The target is a nuclear transport factor 2 family protein from Pseudomonadota.

Target sequence: MGDDIQMIVQGEKDIAAAHLSLDLDVLNRLYHPDFIIAQPDGTFENKTDVLASYGSGERHWTLAEVDQLTVKVSGDSGVAFGRWRAIGINKELHFNYAAKFCSVWVKTNHGWQNFAYQSCEIPFE

Starting nanobody (both chains are numbered sequentially): EVQLVESGGGLVQAGESLRLSCAASGSTVSDNVVGWYRQPPGKQREGVAAILPGDMIVYAESVKGRFAISKANAKNTVYLQMNSLRPEDTAVYYCKVRASDGSYWGQGTQVTVSS

Computed backbone of the complex, before any changes:
């Protein structure tokens, strides 16, 4: 139980760091094959679309951090709540974005993987 | 101007195979992220497979082991080999090229799998 919580906490931090470095190998390992994200623009994207977008070079980050993490585990399911803060460039336009998020993690034979994600925008601070 | 033309769709029975092709012009498949997407009836379009930088390949879990994406840089063409087709694979299939200046979609090709 405590080890599972720490694995999910580390997973969230690793995903954030992989955004800064655009480390697609790390993201590919941590995103579940059935991963889905509800984007702020109201669309759903799966793992294939997210990684293809990051691989294109249209988006990169100069800040990508998670903090204020609360993790709960029940069997092979986990939920992380936290704060995401991001600064970057998307299609040559500067952006910032801060949000409280909920992410769902599942334990597989390959460890804990991020299964679903959604966020609610908050003021950037 | 970038153009993408898909072909190879059709009506097949469950368990059969199809090979989709996407011929690109005005942009190169060798330098860009290329992929296949599908829109099942009454559902939103979803990613199926993509070739990323370093020739890393990703698949949707529902097609992994059954579908294979590839490209022929000399022909500027992307392929999707679809084996062991199931009725739930029924969809309009779209080719997509993501370049630094934008994303480009084909017109789509219908794949219908009957039980």
């Amino acid at each position: 139980m405590g080890d599972d919580i720490q694995m999910i906490v580390q997973g969230e931090k690793d995903i954030a760091a992989a955004h800064l470095s655009l480390d697609l190998d790390v993201l590919n390992r941590l995103y579940h094959p059935d991963f889905i994200i509800a984007q702020p623009d109201g669309t759903f994207e799966n793992k294939t679309d997210v990684l293809a977008s990051y691989g294109s070079g249209e988006r990169h980050w100069t800040l990508a951090e998670v903090d204020q993490l609360t993790v709960k585990v029940s069997g092979d399911s986990g939920v992380a709540f936290g704060r995401w803060r991001a600064i970057g460039i998307n299609k040559e336009l500067h952006f910032n974005y801060a949000a409280k998020f909920c992410s769902v993690w599942v334990k597989t034979n390959h460890g804990w993987q991020n299964f679903a994600y959604q966020s609610c925008e908050i003021p950037f601070e | 101007e970038v153009q993408l033309v898909e072909s190879g769709g059709g009506l097949v029975q469950a368990g059969e195979s199809l090979r989709l092709s996407c011929a690109a012009s005005g942009s190169t498949v060798s330098d860009n992220v290329v992929g296949w997407y599908r829109q099942p009836p009454g559902k939103q379009r979803e990613g199926v497979a993509a070739i990323l930088p370093g020739d890393m390949i990703v698949y949707a879990e529902s097609v992994k082991g059954r579908f294979a994406i590839s490209k022929a840089n000399a022909k500027n063409t992307v392929y999707l080999q679809m084996n062991s087709l199931r009725p739930e694979d029924t969809a309009v299939y779209y080719c997509k090229v993501r370049a630094s200046d934008g994303s480009y979609w084909g017109q789509g090709t219908q794949v219908t799998v009957s039980s």

All structures and outcomes here are computed predictions, and none comes from an experiment.

## Trial 1: Pro53Ile + Arg98Thr

The nanobody's Pro53, in CDR2, rests on target Gly55. Its Arg98, in CDR3, forms salt bridges with target Asp49 and Glu58 and packs against Ala52, Ser53 and Ser56. The variant comes out behind in the prediction, and the starting design remains the parent. No reliable pose emerges, so the contacts cannot explain the loss.

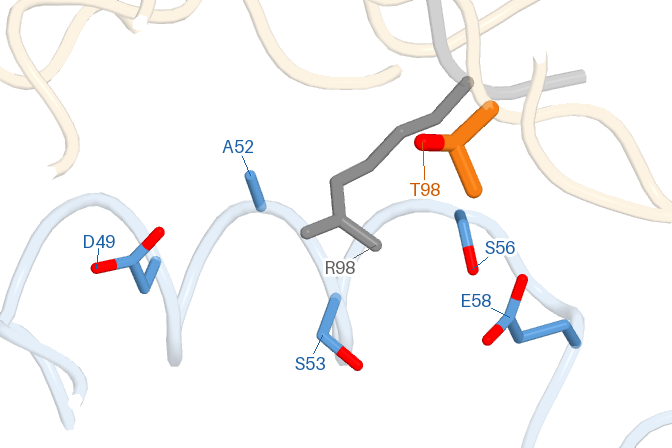
Arg98Thr near target Asp49, Ser56 and Glu58, with the old side chain gray, the new one orange and target residues blue. Only one of the repeated predictions is pictured each time, with dashes for its possible hydrogen bonds; a bond that most other predictions lack is treated as absent in the text.

## Trial 2: Thr28Ser + Ser100Pro

Neither Thr28 in CDR1 nor Ser100 in CDR3 has a lasting contact with the target. The prediction puts this pair ahead, and it becomes the parent. Ser28 remains uninvolved, while Pro100 grazes target Ser56, Gly57, Glu58 and Lys91. Proline may steady the loop, though neither edit is tested alone.

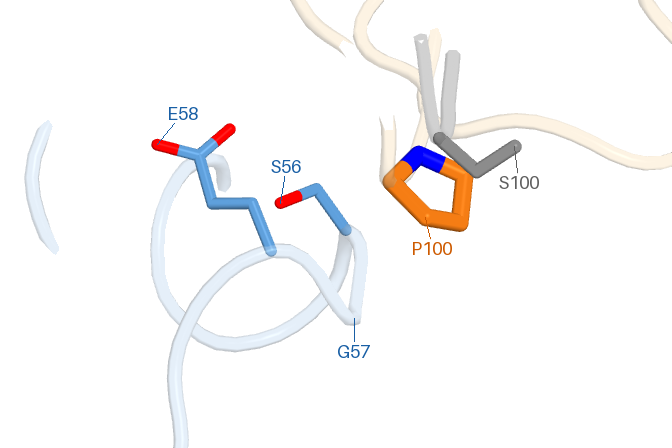
Ser100Pro beside target Ser56, Gly57 and Glu58.

## Trial 3: Arg98Tyr

Arg98 still pairs with target Asp49 and Glu58. With tyrosine in its place, the design comes out far ahead in the prediction and is carried forward. Tyr98 gives up both salt bridges but keeps the packing on target Ala52, Ser53 and Ser56. Perhaps the bridges never repaid the cost of stripping water from the charges.

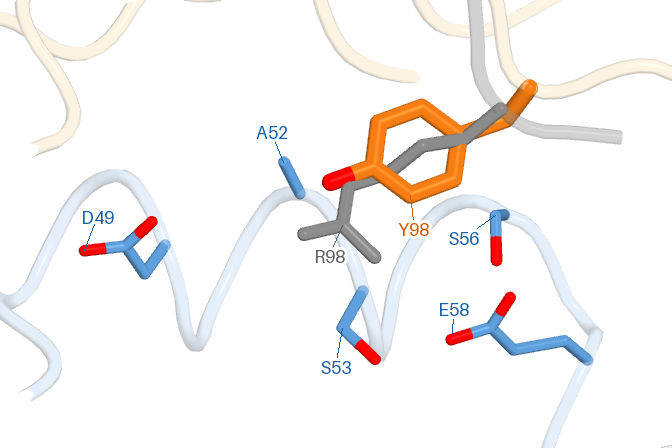
Arg98Tyr with target Asp49, Ala52, Ser53, Ser56 and Glu58.

## Trial 4: Tyr98Ile + Pro100Arg

In the parent, Tyr98 lies against target Ala52, Ser53 and Ser56, and Pro100 makes no persistent contact. This variant falls behind in the prediction. Ile98 loses target Ser53, and Arg100 only brushes Ser56 and Gly57, forming no salt bridge. Either a β-branched residue at 98 or the loss of proline could unsettle the loop.

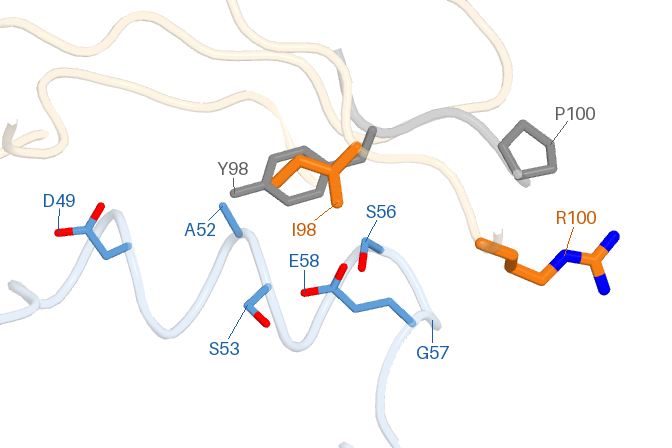
Tyr98Ile + Pro100Arg near target Ala52, Ser53, Ser56 and Gly57.

## Trial 5: Val58Asn + Tyr59Phe

In CDR2, Val58 packs against target Thr48, which Tyr59 touches lightly. The pair comes out behind the parent in the prediction. Asn58 hydrogen-bonds to the side chain and backbone of target Thr48 and reaches Leu51, while Phe59 keeps its light touch. The new bonds may merely replace bonds to water, or the missing tyrosine hydroxyl may matter.

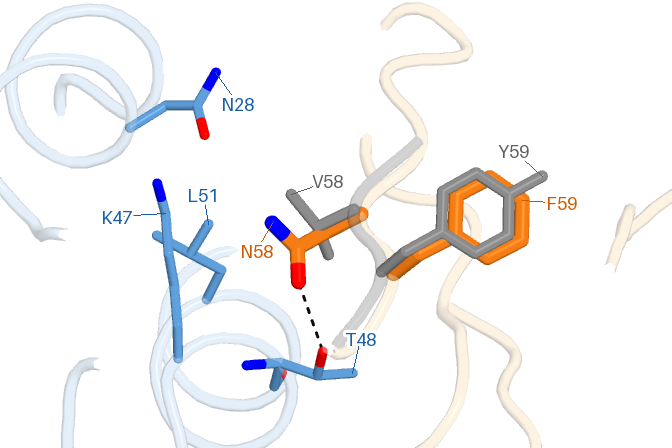
Val58Asn + Tyr59Phe near target Thr48 and Leu51.

## Trial 6: Met56Phe

Met56, in CDR2, lies across target Leu24, Asp25 and Asn28. Phenylalanine leaves the design behind in the prediction. Phe56 keeps target Leu24 and Asn28 but loses Asp25, while the nanobody's Tyr98 picks up target Glu58. A rigid ring probably follows this helical surface less well than flexible methionine.

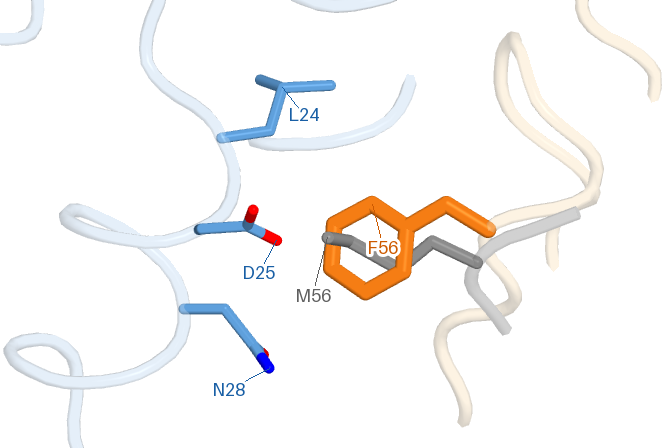
Met56Phe against target Leu24, Asp25 and Asn28.

## Trial 7: Val33Phe + Ala50Asp

Val33, in CDR1, sits on target Ala52, Gly55 and Ser56, while Ala50, in CDR2, skims Thr48 and Ala52. The prediction places the variant far behind, with no dependable pose. A ring might crowd the target helix, and a carboxylate near target Asp49 might be repelled.

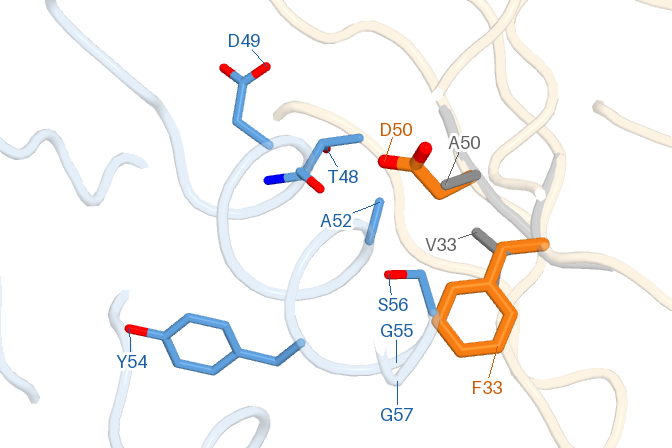
Val33Phe + Ala50Asp laid onto the parent's pose, near target Thr48, Asp49, Ala52 and Gly55.

## Trial 8: Pro53Leu + Tyr59Phe

Pro53 contacts target Gly55, and Tyr59 just reaches Thr48. Together the edits come out far behind in the prediction, and the complex has no convincing pose. Phe59 allowed a pose in trial 5, whereas both replacements of Pro53 so far coincide with losing it. That casts suspicion on Leu53 without isolating it.

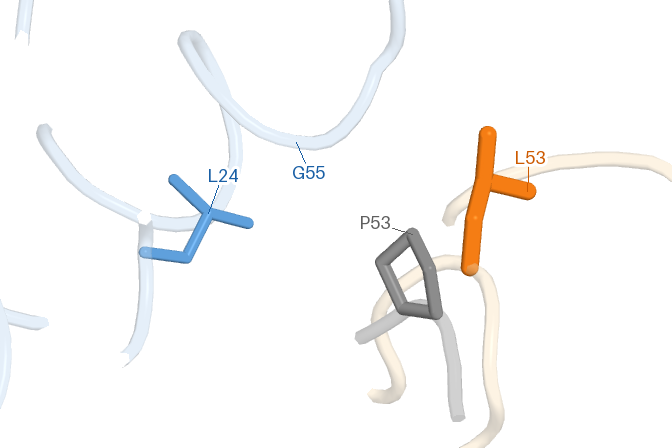
Pro53Leu near target Leu24 and Gly55.

## Trial 9: Tyr98Ser + Ala99Gly

Tyr98 covers target Ala52, Ser53 and Ser56, while Ala99 has no stable contact. This design moves ahead in the prediction and takes over as parent. Ser98 only grazes target Ser56, and Gly99 brushes Ser56 and Glu58, but the backbone of the nanobody's Ser103 now hydrogen-bonds to target Glu58. The smaller pair may let CDR3 settle into a better position.

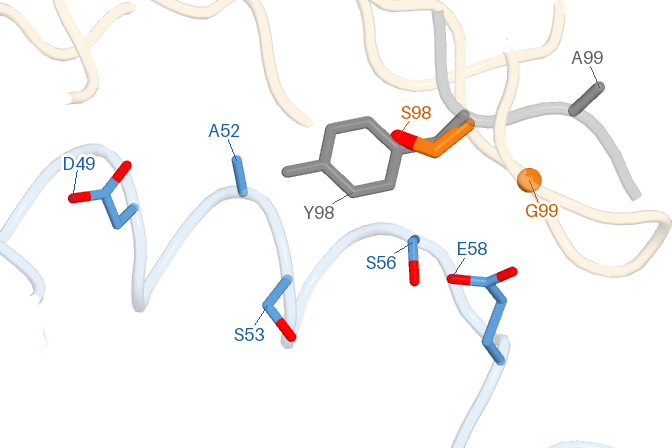
Tyr98Ser + Ala99Gly near target Ala52, Ser53, Ser56 and Glu58.

## Trial 10: Gly102Phe

Gly102, in CDR3, lightly touches target Glu58. This single edit drops the design far behind in the prediction. Phe102 finds no steady partner, and although the nanobody's Asp101 meets target Glu92, the backbone bond from Ser103 to target Glu58 disappears. The loop may need a conformation that only glycine adopts easily.

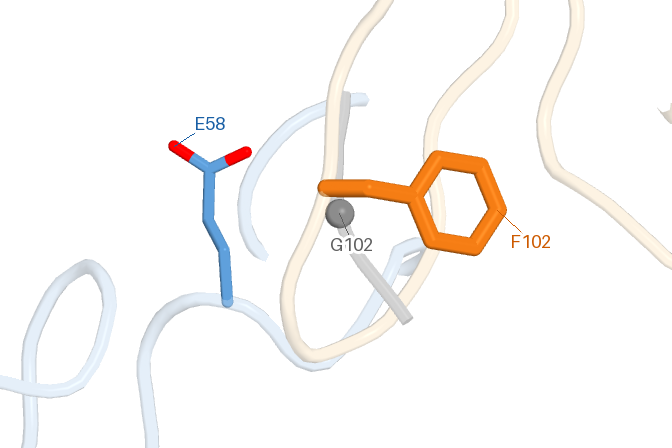
Gly102Phe beside target Glu58.

## Trial 11: Leu52Ile

Leu52, in CDR2, packs against target Leu24, Leu51 and Ala52. Its isomer comes out behind in the prediction. Ile52 keeps all three partners and the nanobody's Val58 gains target Leu51, but Pro53 comes off target Gly55. Branching nearer the backbone probably nudges the loop out of place.

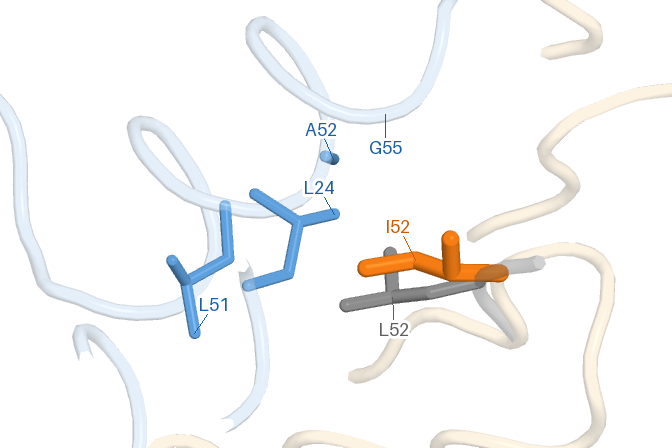
Leu52Ile among target Leu24, Leu51, Ala52 and Gly55.

## Trial 12: Ala50Val + Gly99Asn

Ala50 skims target Thr48 and Ala52, and Gly99 skims Ser56 and Glu58. The variant ends up far behind in the prediction. Val50 packs more fully on both partners, and Asn99 grazes only target Ser56. Despite some added packing elsewhere, the nanobody's Leu52 loses target Ala52, its Ser103 loses the backbone bond to Glu58, and its Glu61 approaches the like-charged target Asp34. Extra bulk at either site may shift the whole interface.

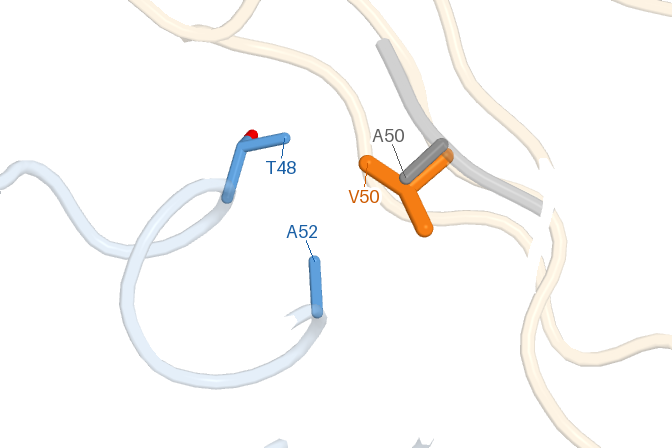
Ala50Val beside target Thr48 and Ala52.

## Trial 13: Tyr59Leu + Gly102Ser

Tyr59 and Gly102 make glancing contacts with target Thr48 and Glu58, respectively. In the prediction, the pair comes out far behind. Leu59 still grazes target Thr48, but Ser102 has no lasting contact, and Ser103 again loses its backbone bond to target Glu58. The echo of trial 10 suggests that even a small side chain disturbs position 102, though Leu59 may contribute.

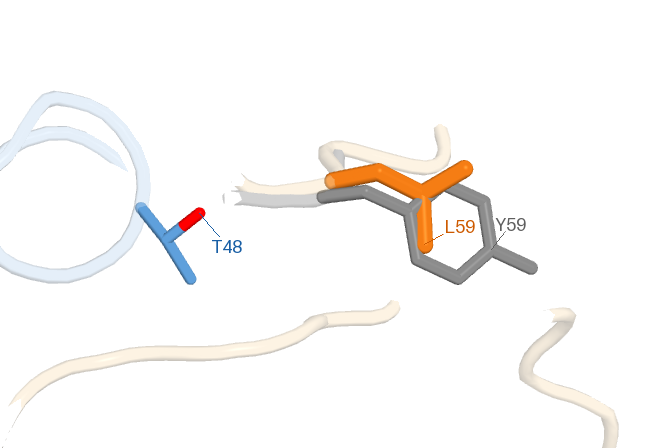
Tyr59Leu beside target Thr48.

## Trial 14: Pro53Gly + Gly99Ser

Pro53 now rests on target Leu24 and Gly55, while Gly99 brushes Ser56 and Glu58. The prediction leaves this variant far behind. Ser99 keeps the same light contacts, but Gly53 makes no steady ones. Losing proline's packing and rigidity is a plausible cause, although the edits are not separated.

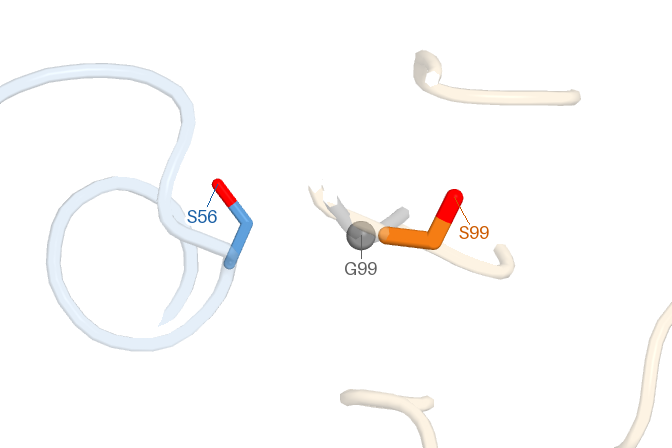
Gly99Ser beside target Ser56.

## Trial 15: Leu52Val + Gly102Thr

Leu52 engages target Leu24, Leu51 and Ala52, and Gly102 lies at the edge of Glu58. The design comes out far behind in the prediction and yields no trustworthy pose. Valine may be too short for the hydrophobic patch, and threonine may distort CDR3.

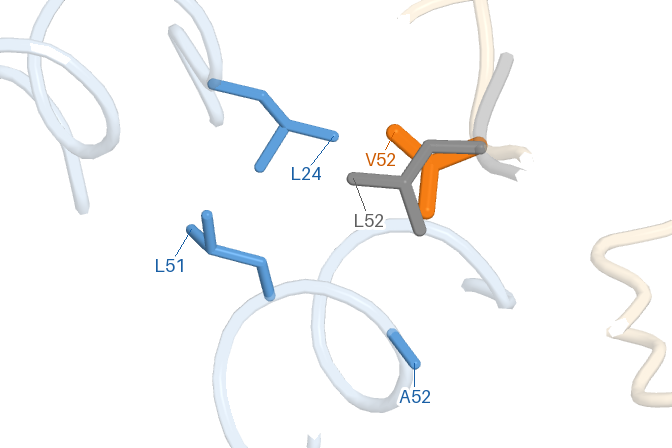
Leu52Val near target Leu24, Leu51 and Ala52.

## Trial 16: Val58Ile + Gly102Gln

Val58 sits against target Thr48, with Gly102 just reaching Glu58. This pair lands far behind in the prediction, without a reliable pose. Every variant replacing Gly102 has fared badly, so the result says little about Ile58 itself.

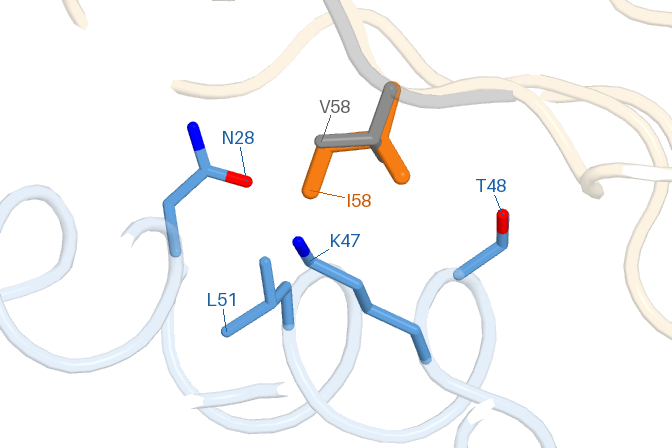
Val58Ile laid onto the parent's pose, near target Asn28, Thr48 and Leu51.

## Trial 17: Met56Arg

Met56 spans target Leu24, Asp25 and Asn28. Arginine puts the design far behind in the prediction. Arg56 forms a salt bridge with target Asp25 but gives up the packing on Leu24 and Asn28. As with phenylalanine, covering only part of this patch appears costly, and an ion pair does not make up for it.

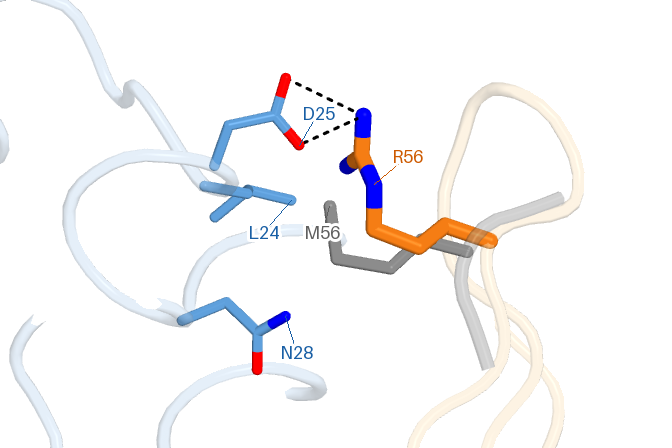
Met56Arg with target Leu24, Asp25 and Asn28.

## What the target wants

The best design comes from trial 9 and carries Thr28Ser + Arg98Ser + Ala99Gly + Ser100Pro. It comes out far ahead of the start in the prediction, with moderate confidence in the modelled interface.

Final sequence: EVQLVESGGGLVQAGESLRLSCAASGSSVSDNVVGWYRQPPGKQREGVAAILPGDMIVYAESVKGRFAISKANAKNTVYLQMNSLRPEDTAVYYCKVSGPDGSYWGQGTQVTVSS

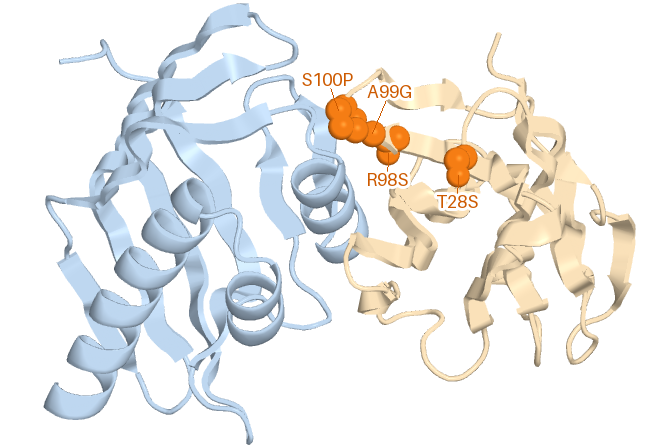
The final complex, with the target pale blue, the nanobody pale orange and the changed side chains as orange spheres.

The predictions favor close, nonpolar packing on the target helices bearing Leu24 to Asn28 and Thr48 to Ser56. The nanobody supplies it through Val33, Leu52, Pro53, Met56 and Val58, with a small Ala50 alongside. The evidence is clearest for leucine at 52 and methionine at 56, where single edits fall behind.

Unedited positions complete the modelled interface. The nanobody's Gln44 hydrogen-bonds to the backbone of target Phe44, the Gly47 backbone bonds to target Asn46 and Asp49, the Ala60 backbone bonds to target Thr48, and Glu61 packs against target Pro33 and Asp34.

In CDR3, the predictions favor an uncharged residue at 98, best as the compact Ser98, Gly99, Pro100 stretch, with Gly102 retained and Ser103 hydrogen-bonding to target Glu58. They disfavor any side chain tried at 102 and, on evidence from paired edits, replacing Pro53 or enlarging Ala50. They also argue against choosing arginine at 56 or 98 simply because the target offers acidic residues nearby.